Mutating a minibinder against a Solanaceae F-box protein

The target was an F-box domain-containing protein from Solanaceae.

Target sequence: MDYFGLMPEDCLSEILSFTSPEDTARLSTSSRGFNFAAESDVVWEKFLPSDYQNIISKSKSLMASPSMKQLYFSLCDSPILTDGGKMSFSLDKKTGKKCFMVSARELAISWSDTPHYWSWSSHPDSRFSEVANLRFVCWLDMRGKIETRLLSKRTNYVAYLVFKLKSGYYGLETANTFVRFVDRESDNEAEERASVVSLSTQEEHGENRSKRRDNGWLEIEMGKFFNDAGEDGDVEARLMEVRRLSAKGGLIVQGIEFRPE

Starting minibinder: MTHEEKIDEAEQMAEQIKENGESLNAAKMVYIPVKVLIKQLGLSEEDFKDEIEEVEKAKGKSPKEMAEALLKLIKEVRKAAQ

All structures and binding outcomes here are computed predictions, not measurements.

1. The first variant carried the binder mutations M13I and E22D. M13, on helix 1, lay against target W111 and W139, while loop residue E22 had no consistent contact. Of the two designs, the better predicted binder was the starting one, which remained the current lead. The variant could not be placed reliably on the target. A short, β-branched isoleucine may have reached the tryptophans less well than flexible methionine, although E22D could also have contributed.

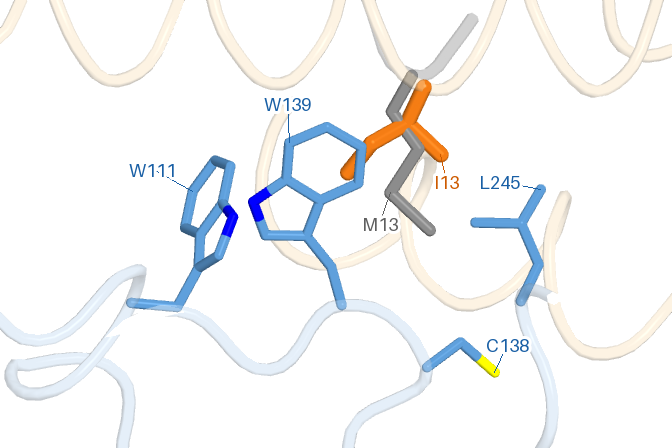
M13I near target W111, C138, W139 and L245, with the old side chain gray, the new one orange and target residues blue. Only one of the repeated predictions is pictured each time, with dashes for its possible hydrogen bonds; some don't hold up in repeat predictions, and the text doesn't count them.

2. M13G changed the same tryptophan-facing methionine and was paired with A26I on helix 2, where the alanine sat against target C138 and L245. Predicted binding strength was lower than for the current lead, and both mutations were dropped. No dependable bound structure emerged. Glycine removes the side chain and tends to destabilize helices, while isoleucine may have crowded the alanine's space. Either could account for the loss.

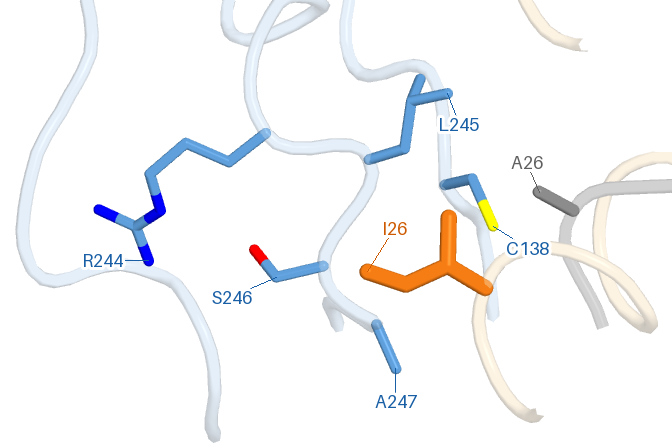
A26I beside target C138, R244, L245, S246 and A247.

3. This variant combined P33L and E51L. P33, in helix 2, rested against target W111 and Y117, whereas E51, in helix 3, made no lasting contact. With both in place, predicted binding rose, and the variant became the current lead.

L33 kept both aromatic partners and added target T114, while L51 stayed out of the interface. Binder E9 gained a hydrogen bond to target W111, binder S23 gained one to the backbone of target L245, and binder I32 met target Y117. Binder M13 lost touch with target W111. Leucine offers more nonpolar surface than proline and restores a backbone NH to the helix, so P33L was the likelier contributor, though it was never tested alone.

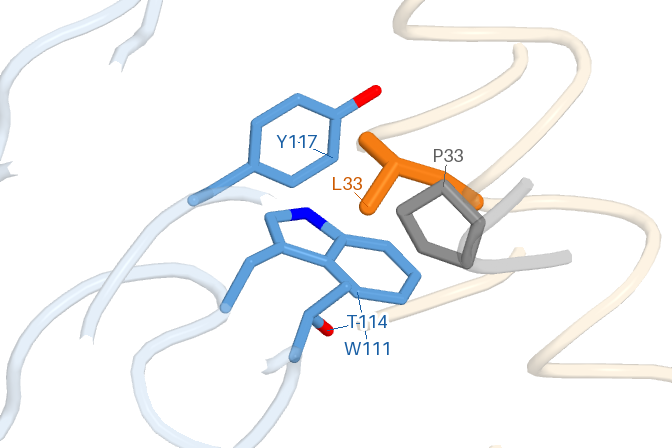
P33L with target W111, T114 and Y117.

4. K6R and E9D were both on helix 1. K6 lay along target W111 and formed a salt bridge with target D113, and E9 hydrogen-bonded to target S110 and W111. The predicted outcome for target engagement was a large loss, so the current lead stood. The variant's position on the target was uncertain. Both mutations preserved charge, which suggested that geometry mattered: aspartate has less reach than glutamate, and arginine ends in a broader group than lysine.

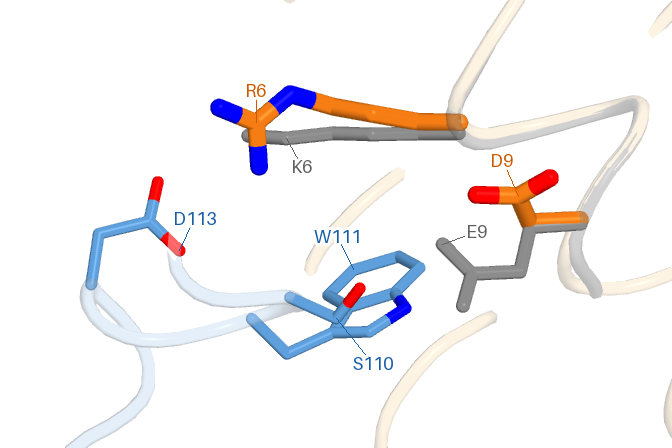
K6R and E9D, with the variant laid onto the earlier design's pose near target S110, W111 and D113.

5. Next came Q16Y with E22A. Q16, on helix 1, hydrogen-bonded to target W139 and the backbone of target V242 and R243, and also leaned on target L245. E22 only grazed that leucine. Predicted recognition of the target was much poorer than in the current lead, and the pair was discarded. There was no trustworthy complex to inspect, but a rigid tyrosine ring probably could not reproduce the hydrogen bonds of glutamine's amide. An effect of E22A could not be excluded.

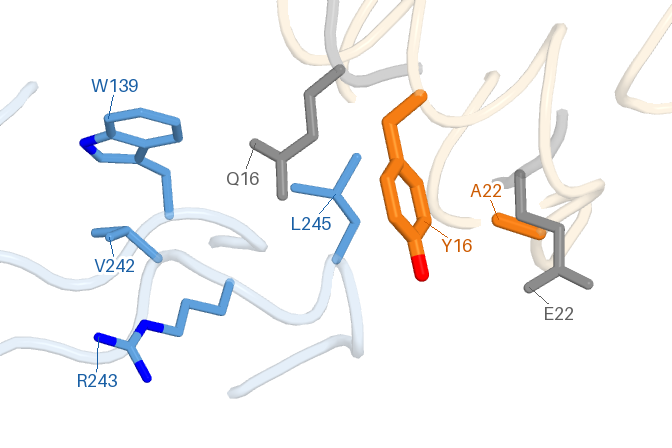
Q16Y and E22A near target W139, V242, R243 and L245.

6. S23W was a single mutation in the loop between helices 1 and 2, where the serine hydrogen-bonded to the backbone of target L245. Between this variant and the current lead, the lead was the better predicted binder by a wide margin and was kept. The variant found no well-defined binding position. Tryptophan removed the hydroxyl and probably put too much bulk close to the target's main chain.

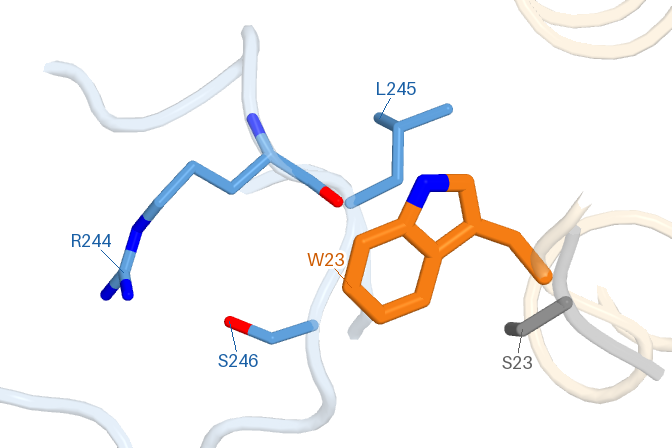
S23W beside target R244, L245 and S246.

7. Q16H was paired with N25Y. Q16 still had its hydrogen bonds to target W139, V242 and R243 and its contact with L245, and N25, on helix 2, touched target F136. Binding strength was computed to be lower than for the current lead, so neither mutation was retained. The bound arrangement was again unreliable. Histidine can form hydrogen bonds, but its ring may have lacked glutamine's reach and flexibility. The bulk of tyrosine at 25 was another possible cause.

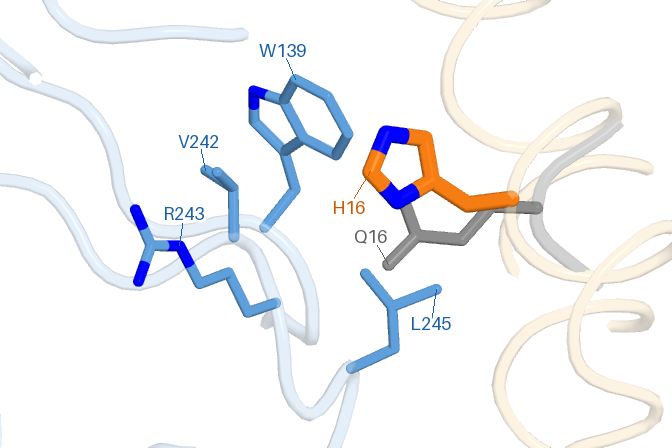
Q16H with target W139, V242, R243 and L245.

8. K6Q alone replaced the lysine that bridged to target D113 and lay along target W111. With it in place, predicted binding fell sharply, and the current lead was unchanged. No convincing docked structure came out. Glutamine is shorter and neutral, so losing the salt bridge was a reasonable explanation. Charge might not have been everything, since the earlier arginine variant also lost, albeit with a second mutation.

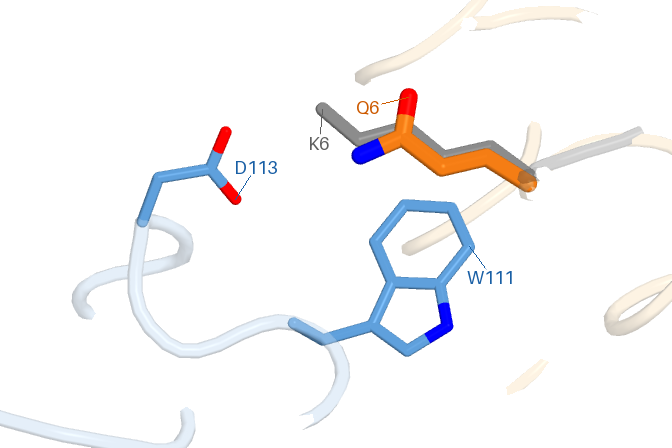
K6Q, with the variant superimposed on the earlier design's pose beside target W111 and D113.

9. K6R returned, this time with Q16P. These replaced the lysine at target W111 and D113 and the glutamine at target W139, V242, R243 and L245. The modelled effect on engagement was a large loss, and the variant was set aside. Its placement was too uncertain to read contacts from. Proline lacks the side-chain amide and usually distorts a helix, so this result said little about arginine at position 6.

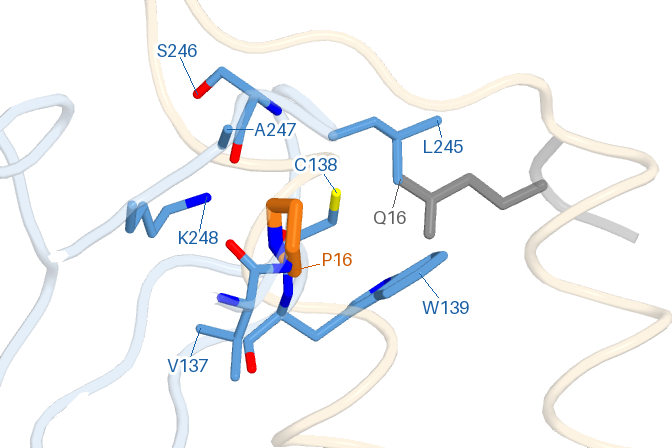
Q16P, with the variant laid onto the earlier design's pose near target V137, C138, W139, L245, S246, A247 and K248.

10. This variant combined A10L on helix 1 with I32Y on helix 2. A10 had no consistent target contact in the current lead, and I32 sat against target H116 and Y117. Predicted recognition was greatly improved, and the variant took over as the current lead.

L10 reached target W111 and W139, and Y32 kept the isoleucine's partners. Binder M1 also picked up target S110, and binder L33 picked up target W139. Leucine plausibly filled space by the tryptophans that alanine had left empty, while tyrosine offered a broad, flat face to neighbouring rings. Their separate shares of the gain were unknown.

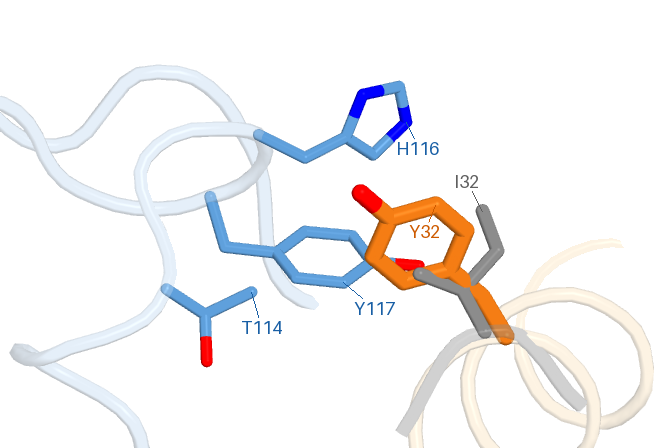
I32Y with target T114, H116 and Y117.

11. Q16M was tested with Q40L. Q16 now hydrogen-bonded to the backbone of target R243 and touched target L245, while Q40, on helix 2, hydrogen-bonded to target D113. Of the two designs, the current lead was expected to bind better, and it stayed. M16 nestled against target W139, R243 and L245 without the hydrogen bond, and L40 made no lasting contact. The added nonpolar contact apparently did not repay the loss of polar interactions across the two sites.

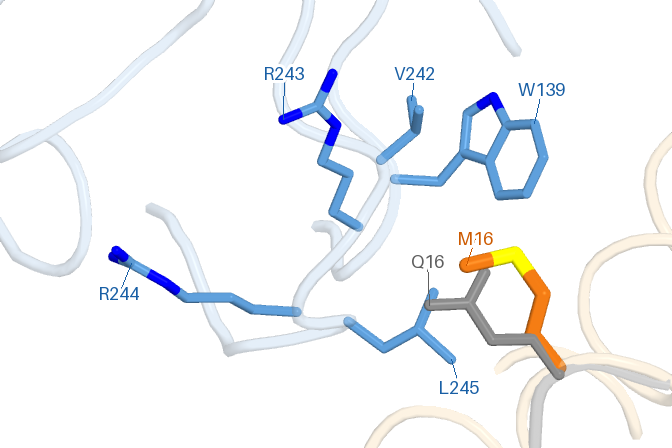
Q16M among target W139, V242, R243, R244 and L245.

12. K6N and Q16V replaced the lysine at target W111 and D113 and the glutamine at target R243 and L245. Predicted binding strength was far below that of the current lead, and both were dropped. The variant had no reliable bound position. Asparagine cannot form a salt bridge, valine has no side-chain hydrogen-bonding group, and both are shorter than the originals, so either may have cost the interface an anchor.

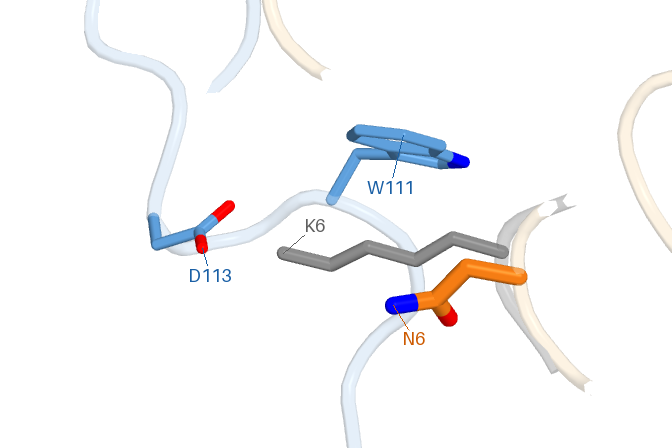
K6N, with the variant overlaid on the earlier design's pose near target W111 and D113.

13. M29Y was a single mutation on helix 2, where the methionine contacted target Y117, V137, C138 and W139. With tyrosine there, predicted binding rose, and this variant became the current lead.

Y29 kept target Y117, V137 and C138 but exchanged W139 for F136. Binder M13 and E22 gained contact with target L245, and binder L37 with target W111. Contacts were lost between binder A26 and target C138, binder V30 and target W139, and binder L33 and target T114. The gain belonged to M29Y, probably because a ring suited a patch containing target Y117 and F136, though the shifts elsewhere may have helped.

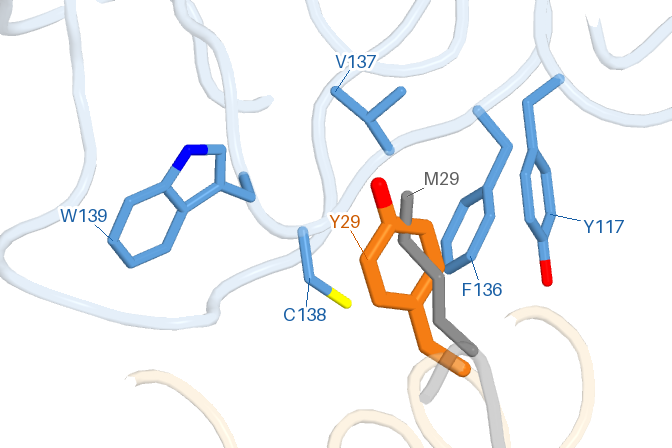
M29Y with target Y117, F136, V137, C138 and W139.

14. Y32L and V36L were both on helix 2. Y32 lay against target H116 and Y117, and V36 only brushed target W111 and T114. The predicted outcome for engagement was a loss, so the current lead was kept. L36 made fuller contact with target W111 and T114, but L32 lost target H116 and merely skimmed Y117, and binder L37 lost target W111. This was consistent with a ring being useful at 32, although the larger residue at 36 might also have displaced its neighbour.

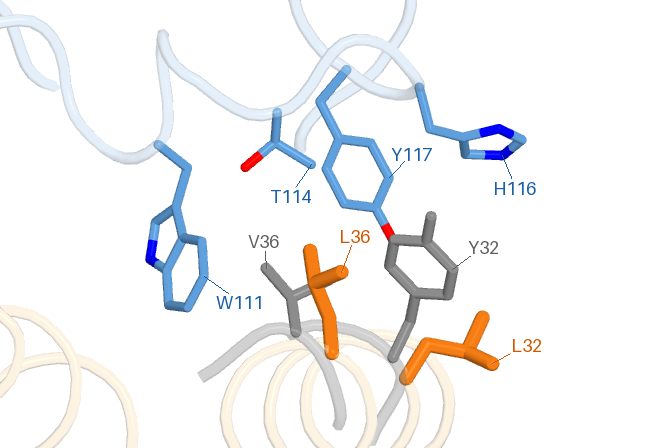
Y32L and V36L near target W111, T114, H116 and Y117.

The best design overall was variant 13, carrying A10L, M29Y, I32Y, P33L and E51L. It was predicted to bind far better than the starting design, with a confidently modelled interface.

Final sequence: MTHEEKIDELEQMAEQIKENGESLNAAKYVYYLVKVLIKQLGLSEEDFKDLIEEVEKAKGKSPKEMAEALLKLIKEVRKAAQ

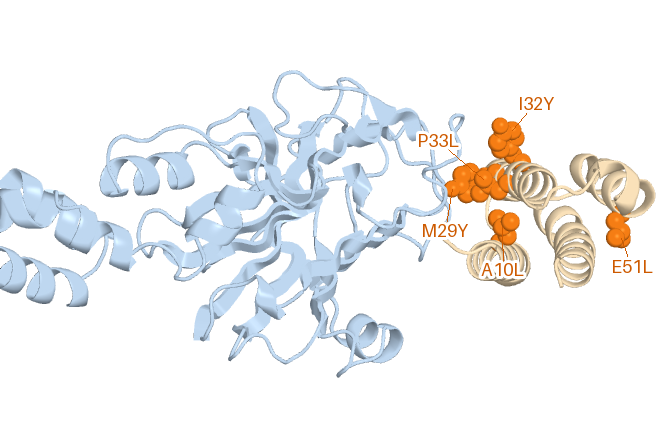
The final complex, with the target pale blue, the binder pale orange and side chains that differ from the start as orange spheres.

For this target, the predictions favored nonpolar side chains from helices 1 and 2 over its aromatic surface. That meant leucines at binder 10, 33 and 37 against target W111, methionine at 13 against target W139 and L245, and tyrosines at 29 and 32 around target Y117, F136 and H116. Among the gains, only M29Y was isolated, and L51 had no evident interface role.

They also favored keeping the binder's polar anchors: K6 and Q40 for target D113, E9 for target S110, W111 and W139, and Q16 for the backbone of target V242 and R243. Every variant that changed K6 or Q16 was predicted to bind worse, though most carried a second mutation. The clearest things to avoid were a neutral glutamine at 6 and a bulky tryptophan at 23. Paired mutations gave weaker warnings against shortening 9 or 13, enlarging 25 or 26, and giving up the ring at 32.